Mutational analysis of a nanobody against an SMT3-related protein

The target is a Hanseniaspora protein related to the ubiquitin-like protein SMT3.

Target sequence: MSEEQKPDIKPAATDADHVSIKVTDGDSDIHFKIKKGATLKKLMDAWAKRQGKDVSALVFTFEGITLTPEHTPEDLAMENNDIIEVYRHQSGGYAY

Starting nanobody, numbered sequentially along the chain: QVQLQQSGGGLVQAGGSLRLSCAASGRTSGIHSTGWFRQAPGKEREFVGGIRRRDGSTTYADSVRGRFTISRDDAKATVYLQMNSLKPEDTAVYYCATLWEGPDNDGDVYEVIWGQGTQVTVSS

Co-folded model of the target and the binder:
């Protein structure tokens, strides 16, 4: 517990433990720096909170893959400047 | 949840000095660190230096070491870049950026928040 493991303040290209990811819904972009072994849950929650939205109503994708909160950047071989796209989950009371 | 406002740029003769400011507002207690970056026309944005909020430790790029100094005023949530012995090569748009860790963050995910940029022009 005594040693610092927090990321360097330099751009992600110089911090091997973290990756820089842009998360976008086409209108809003939020940039994150995330530890490669961390789950995407916190990133998803943070994005939704910034947008004033319920995370359960959103779908996050990376290169066409639907992301789960348990995925990690490492699982998906994410690299710096990769992009996660966010869409609304189509739900509600309308019948066809 | 954090906004950055930059000020203090301008035109200065070689050998002169400028101080840039990066004032944070909003949930500033979540800031982990603040960095300064610069981008000259036709070049990639480069790291200039940074300061960690927890202990005030600083890091500098080799090209500015000894000439630039980062300091802070915690009461104003403001980070400064003091630039001395300026050279024409220092001409660029300067940006500050923060790593913001937010509440309930255990250091795994940071939001990167950028300031709007400030022009510094050093004439010979």
């Amino acid at each position: 517990m005594s040693e610092e493991q927090k990321p360097d303040i330099k751009p992600a290209a110089t911090d091997a433990d973290h990756v820089s990811i842009k998360v976008t819904d086409g209108d809003s972009d939020i940039h994150f720096k995330i530890k490669k072994g961390a789950t995407l849950k916190k990133l998803m929650d943070a994005w939704a909170k910034r947008q004033g939205k319920d995370v359960s109503a959103l779908v996050f994708t990376f290169e066409g893959i639907t992301l789960t909160p348990e995925h990690t950047p490492e699982d998906l071989a994410m690299e710096n400047n990769d992009i996660i796209e966010v869409y609304r989950h189509q739900s509600g009371g309308y019948a066809y | 949840q954090v906004q950055l406002q930059q000020s203090g740029g301008g035109l200065v003769q070689a050998g002169g000095s400028l101080r840039l400011s990066c004032a944070a507002s909003g949930r500033t207690s979540g800031i982990h660190s603040t960095g300064w970056f610069r981008q000259a026309p036709g070049k990639e944005r480069e790291f200039v230096g940074g300061i960690r909020r927890r202990d005030g430790s600083t890091t500098y790029a080799d090209s500015v070491r000894g000439r630039f100094t980062i300091s802070r005023d915690d009461a104003k949530a403001t980070v400064y870049l003091q630039m001395n012995s300026l050279k024409p090569e220092d001409t660029a748009v300067y940006y500050c950026a923060t790593l913001w860790e937010g509440p309930d963050n255990d250091g795994d995910v940071y939001e990167v928040i950028w300031g709007q940029g400030t022009q510094v022009t050093v004439s010979s």

All structures and binding effects here are computational predictions, not experimental measurements.

1. The starting nanobody is the first template, and it receives p.Gly50Asp and p.Asp108Gly. Gly50, in CDR2, grazes target Ile9, while Asp108, in CDR3, rests on target Ala38 and shares a main-chain hydrogen bond with target Lys35. The pair probably impairs binding, so the template is kept. The nanobody shifts, Gly108 loses the hydrogen bond, and Asp50 meets target Ile9 but lies near target Asp8. Charge repulsion, a looser CDR3 backbone or both may be responsible.

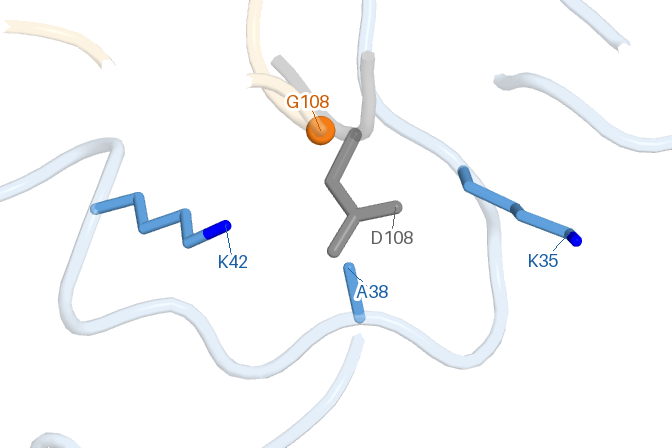
The p.Asp108Gly site, with the old side chain in gray, the new residue in orange and target Lys35, Ala38 and Lys42 in blue. Each close-up shows one of several predicted models, with close polar atoms joined by dashes; a bond that most other predictions lack is treated as absent in the text.

2. Mutation p.Val112Pro replaces a CDR3 valine that lies against target His31 and Phe32 and pairs with the His31 backbone. Versus the template, this variant is probably a far weaker binder. No reliable binding mode emerges. Proline lacks an amide hydrogen and restricts the main chain, so it plausibly disrupts pairing with the target strand.

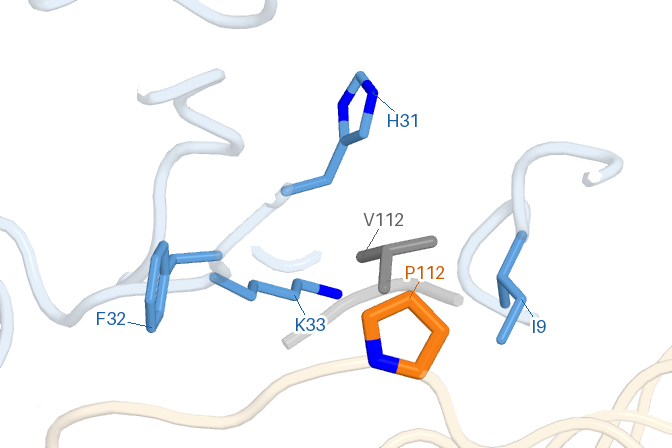
The p.Val112Pro site with target Ile9, His31, Phe32 and Lys33.

3. This variant combines p.Ser33Arg, at a CDR1 serine that skims target Ile9, with p.Asp108Gly, at the aspartate contacting target Lys35 and Ala38. The combination is likely a major setback. The nanobody cannot be placed with confidence. Glycine at 108 is shared with variant 1 and may again loosen the loop, but the bulky arginine could add a penalty of its own.

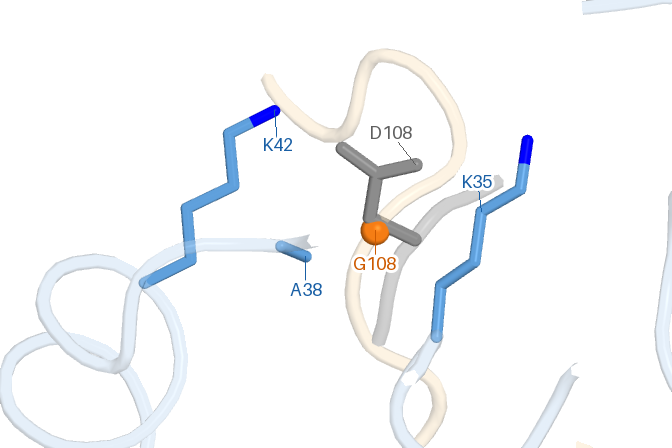
The p.Asp108Gly site with target Lys35, Ala38 and Lys42.

4. Mutation p.Tyr110Gly removes the side chain of a CDR3 residue whose backbone hydrogen-bonds to that of target Lys33. Predicted binding by the variant trails that of the template. The bond survives, but the nanobody moves: its Phe37 and Val112 reach target Ile9, and its Phe47 leaves target Lys10. Tyrosine may support the extended shape of this segment better than flexible glycine does.

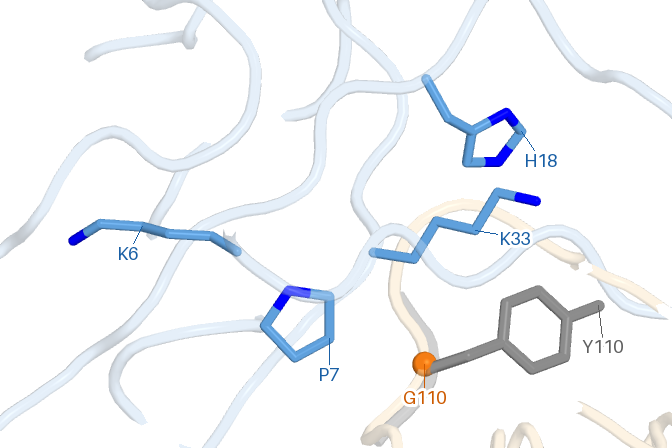
The p.Tyr110Gly site with target Lys6, Pro7, His18 and Lys33.

5. Mutations p.Thr34Leu and p.Leu99Asn alter a CDR1 threonine with no lasting target contact and a CDR3 leucine that leans on target Lys33. With both in place, the complex is predicted to form less readily. Leu34 stays out of contact, Asn99 hydrogen-bonds to the backbone of target Asp8, and nanobody Val109 parts from target Lys42. The polar bond may not repay the lost nonpolar packing, though Leu34 could also disturb the nanobody itself.

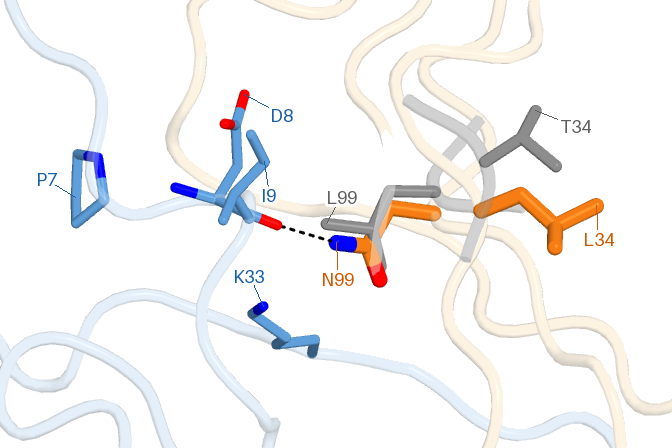
The p.Leu99Asn and p.Thr34Leu sites with target Pro7, Asp8, Ile9 and Lys33.

6. Mutation p.Tyr110Arg puts a positive charge at the position paired with the backbone of target Lys33. It probably impairs binding. In a shifted complex, Arg110 keeps that pairing, touches target His18 and forms a salt bridge with target Asp15, while nanobody Asp108 meets target Lys42. These added contacts do not explain the decline.

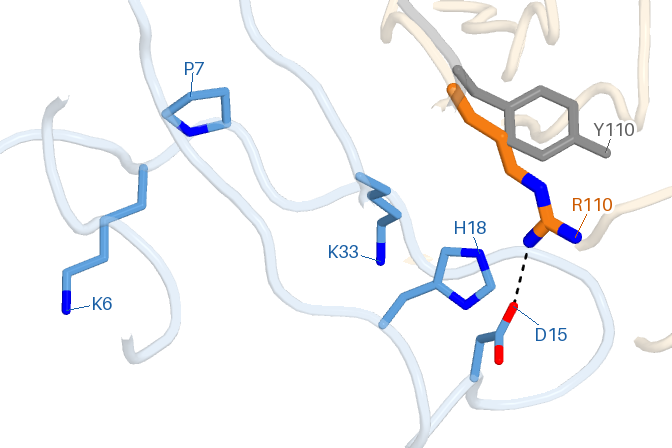
The p.Tyr110Arg site with target Asp15, His18 and Lys33.

7. Mutation p.Asp108Thr removes the charge from the residue that bonds to the main chain of target Lys35 and rests on target Ala38. Versus the template, this variant is probably an equally good binder, and it is not carried forward. Thr108 preserves both interactions, and nanobody His32 gains contact with target Asp8. Backbone pairing and modest packing seem to matter more here than charge.

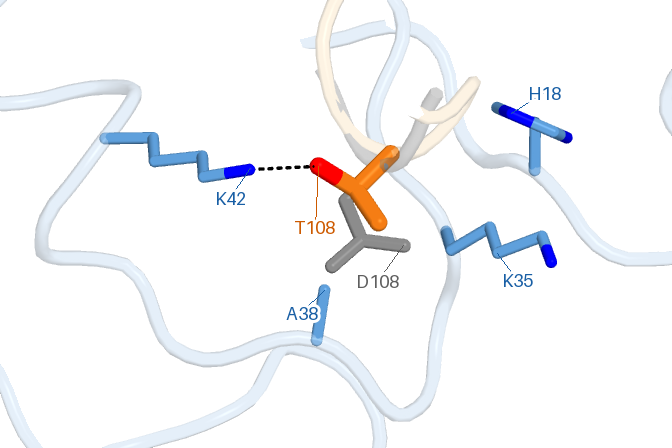
The p.Asp108Thr site with target His18, Lys35, Ala38 and Lys42.

8. Mutation p.Val112Ile enlarges the side chain lying against target His31 and Phe32. It is likely a wash, and the template stands. Ile112 retains those contacts and the backbone bond, and also reaches target Lys33. The nanobody shifts, bringing its Phe37 and Leu99 onto target Ile9 but its Arg52 near the like-charged target Lys6. Isoleucine, β-branched like valine, presumably suits the strand pairing equally well.

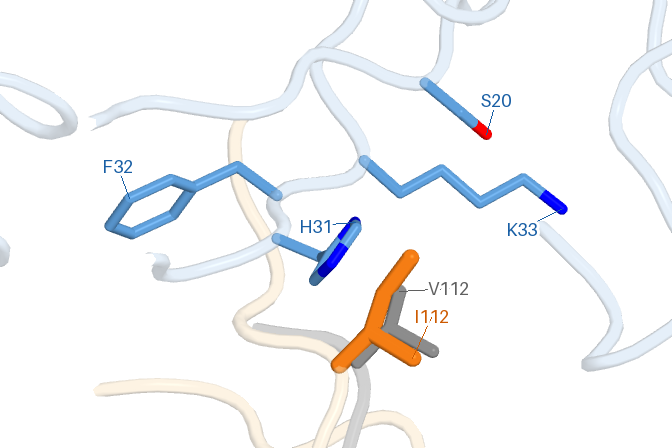
The p.Val112Ile site with target Ser20, His31, Phe32 and Lys33.

9. Mutation p.Arg54Leu, at a CDR2 position without stable target contact, accompanies p.Tyr110Asn, at the backbone partner of target Lys33. Predicted binding falls short of the template's. Leu54 makes no steady contact, and Asn110 keeps the backbone bond as the nanobody repositions. Variants 4 and 6 suggest that losing tyrosine is costly, although the two mutations are not separated here.

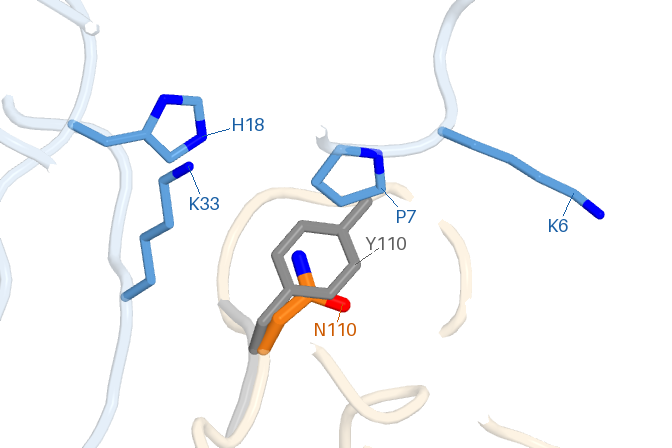
The p.Tyr110Asn site with target Lys6, Pro7, His18 and Lys33.

10. Mutations p.Asn105Ser and p.Val109Leu both fall in CDR3, where Asn105 brushes target Lys42 and Val109 sits among target Phe32, Ile34 and Lys42. Upon these changes, the complex is predicted to form more readily, and the variant becomes the template. The nanobody resettles, with Ser105 still marginal and Leu109 additionally reaching target Leu43. Leucine may better fill the hydrophobic groove between the target's strand and helix, though a contribution from serine cannot be excluded.

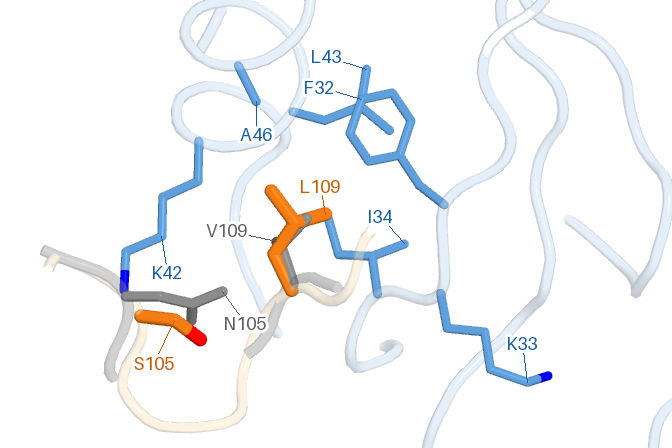
The p.Val109Leu and p.Asn105Ser sites with target Phe32, Ile34, Lys42 and Leu43.

11. The new template receives p.Tyr110Ile and p.Val112Ile. Besides their backbone bonds, its Tyr110 now rests on target His18, and its Val112 on target His31, Phe32 and Lys33. The pair probably impairs binding. The backbone bonds persist, and nanobody Ser105 gains a hydrogen bond to target Lys42. However, nanobody Ile110, Glu111 and Ile112 lose their packing against target His18, Ile30 and Phe32, respectively. Since p.Val112Ile alone appears neutral on the earlier template, losing tyrosine is the likelier cause.

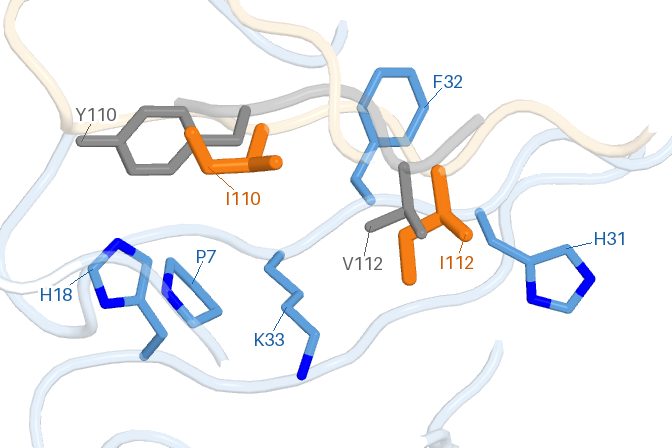
The p.Tyr110Ile and p.Val112Ile sites with target His18, His31, Phe32 and Lys33.

12. Mutations p.Leu99Trp and p.Tyr110Asn replace a leucine that now only grazes target Lys33 and the tyrosine contacting target His18 and Lys33. Versus the template, this variant is probably much the weaker binder. It yields no dependable model of the complex. Asn110 is already suspect from variant 9, and the large tryptophan may add crowding.

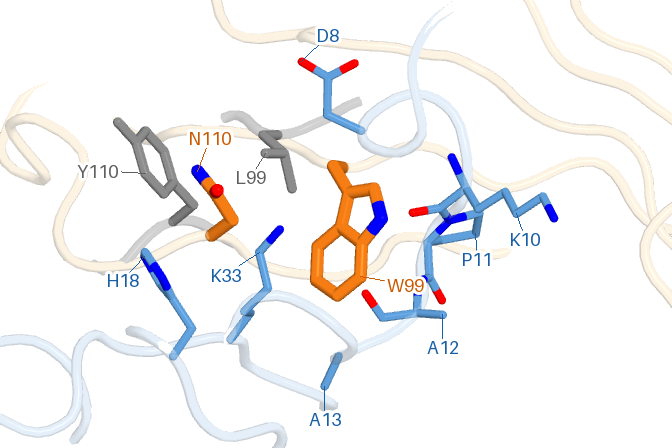
The p.Leu99Trp and p.Tyr110Asn sites with target Asp8, Lys10, Pro11, His18 and Lys33.

13. Mutation p.Gly102Ile adds a side chain at a CDR3 position with no persistent target contact. It is likely an improvement, and this variant becomes the template. Ile102 settles on target Ala46, and nanobody Asp104 gains a backbone hydrogen bond to target Lys42. Nanobody Asp108 trades salt bridges with target Lys35 and Lys42 for packing on that Lys35, and nanobody Phe47 leaves target Pro11. Covering the small nonpolar alanine on the helix, perhaps with a stiffer loop, appears to outweigh these losses.

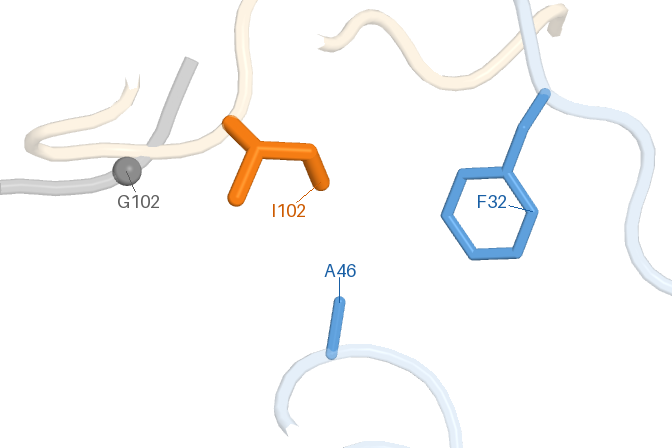
The p.Gly102Ile site with target Phe32 and Ala46.

14. Mutations p.Asp106Glu and p.Gly107Asp alter CDR3 neighbors: Asp106 has no steady partner in this template, and Gly107 makes a backbone hydrogen bond to target His18. Predicted binding resembles that of the template, which is retained. Glu106 stays unengaged, while Asp107 keeps the bond and forms a salt bridge with target Lys35. As the nanobody shifts, its Ser105 and Asp108 gain polar contacts with target Lys42, but Asp108 stops packing on target Lys35. Such polar gains may barely repay the cost of displacing water.

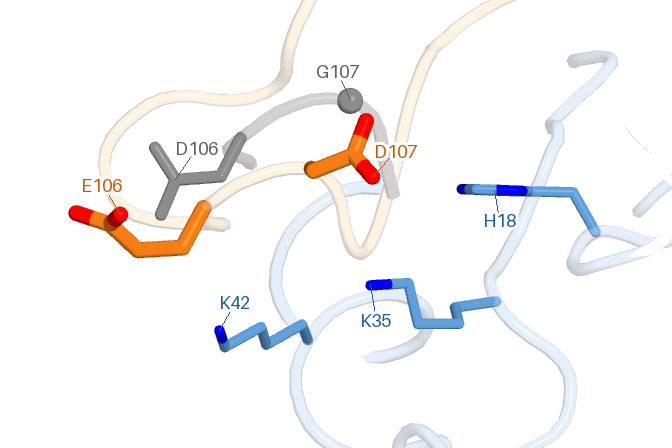
The p.Gly107Asp and p.Asp106Glu sites with target His18, Lys35 and Lys42.

15. Mutation p.Leu109Arg replaces the leucine lodged among target Phe32, Ile34, Lys42 and Leu43. Upon this change, the complex is expected to form far less readily. No trustworthy arrangement of the partners is found. The largely hydrophobic groove probably cannot accommodate a long, positively charged side chain, particularly beside a lysine.

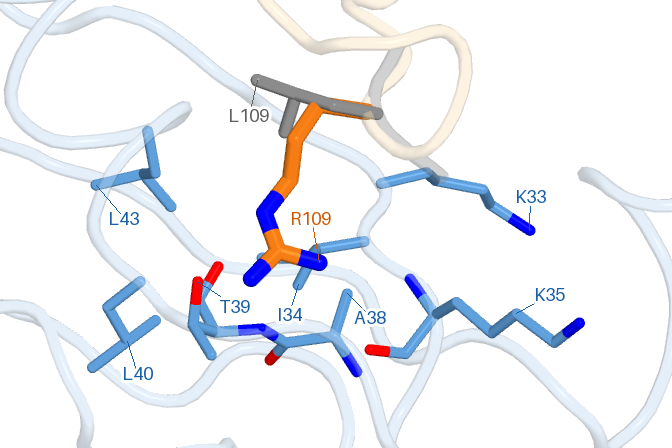
The p.Leu109Arg variant laid onto the template's pose, with target Ile34, Ala38, Leu40 and Leu43.

16. Mutations p.Arg54Ser and p.Ile102Leu change the unengaged CDR2 arginine and the isoleucine covering target Ala46. Together they probably impair binding. Ser54 remains unengaged, and Leu102 scarcely reaches the alanine. Isoleucine's branching may fit the helix surface better, but an indirect effect of losing Arg54, also replaced in variant 9, remains possible.

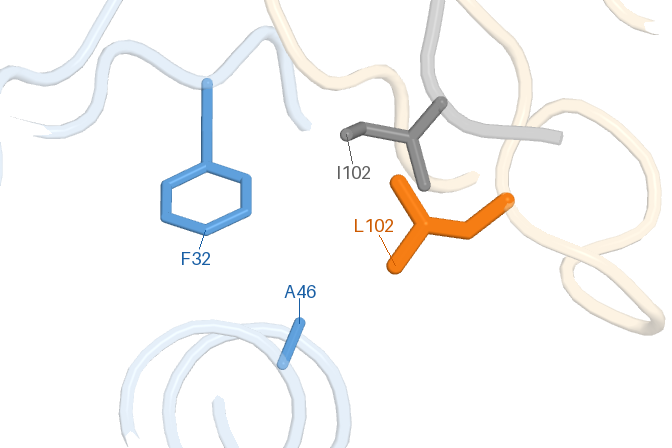
The p.Ile102Leu site with target Phe32 and Ala46.

17. Mutation p.Glu111Phe replaces a CDR3 glutamate that touches target Ile30 and forms a salt bridge with target Arg50. Versus the template, this variant probably binds about equally well, and it is not adopted. In an adjusted complex, Phe111 lies against target Ile30, Phe32 and Ala46, and nanobody Val112 reaches target Lys33. Added hydrophobic contact seems to offset the lost salt bridge.

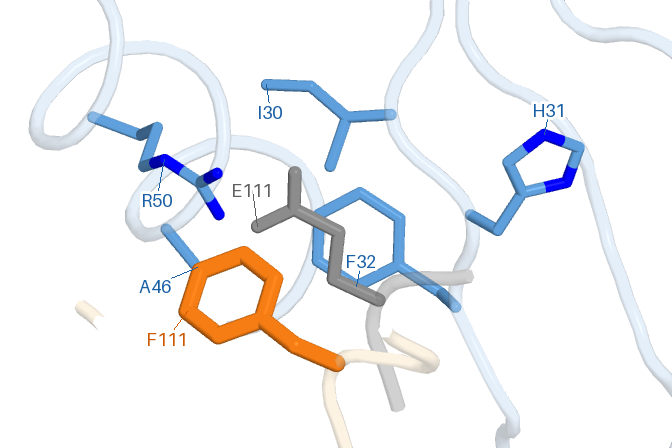
The p.Glu111Phe site with target Ile30, Phe32, Ala46 and Arg50.

18. Mutations p.Asp104Thr and p.Ser105Phe alter CDR3 beside target Lys42, which Asp104 holds through a backbone hydrogen bond and Ser105 touches lightly. The pair is likely a major setback. Neither new residue keeps steady contact, and the nanobody moves, its His32 meeting target Lys6 and its Phe37 meeting target Lys10 and Pro11. The mutations may reshape the loop facing the helix, but their shares cannot be separated.

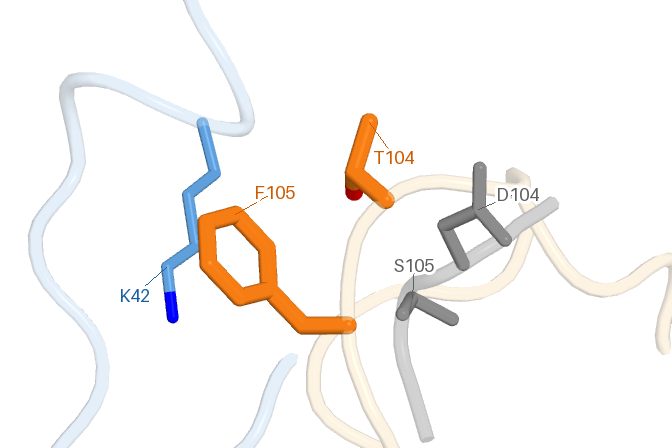
The p.Asp104Thr and p.Ser105Phe sites with target Lys42.

The best design overall is variant 13, which carries p.Gly102Ile, p.Asn105Ser and p.Val109Leu. It is predicted to bind far better than the starting nanobody, with moderate confidence in the modelled interface.

Final sequence: QVQLQQSGGGLVQAGGSLRLSCAASGRTSGIHSTGWFRQAPGKEREFVGGIRRRDGSTTYADSVRGRFTISRDDAKATVYLQMNSLKPEDTAVYYCATLWEIPDSDGDLYEVIWGQGTQVTVSS

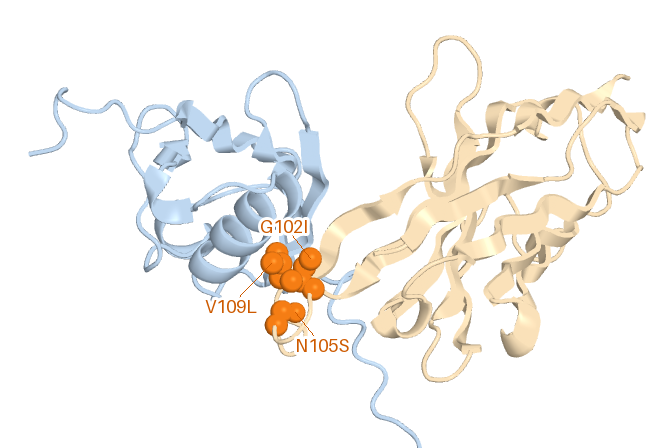
The final complex, with the target in pale blue, the nanobody in pale orange and the side chains that differ from the start as orange spheres.

The predictions favor a binder whose CDR3 runs alongside the target strand, with nanobody positions 108, 110 and 112 bonded backbone to backbone with target Lys35, Lys33 and His31. Position 108 accepts aspartate or threonine, 112 accepts valine or isoleucine, and 110 does best with tyrosine among the residues tried. Position 111 can either pair a glutamate with target Arg50 or lay a phenylalanine on the nearby nonpolar surface.

They also favor well-fitted aliphatic side chains facing the target helix: leucine at nanobody position 109, in the groove lined by target Phe32, Ile34 and Leu43, and isoleucine at 102, over target Ala46. The favored loop keeps Leu99 against target Lys33 and the small polar Asp104 and Ser105 near target Lys42.

The predictions argue against proline at 112, arginine at 109 and removal of the tyrosine at 110. With less certainty, because they appear only alongside other mutations, they disfavor glycine at 108, aspartate at 50 and large aromatic residues at 99 or 105. Variants that add surface salt bridges show no predicted gain.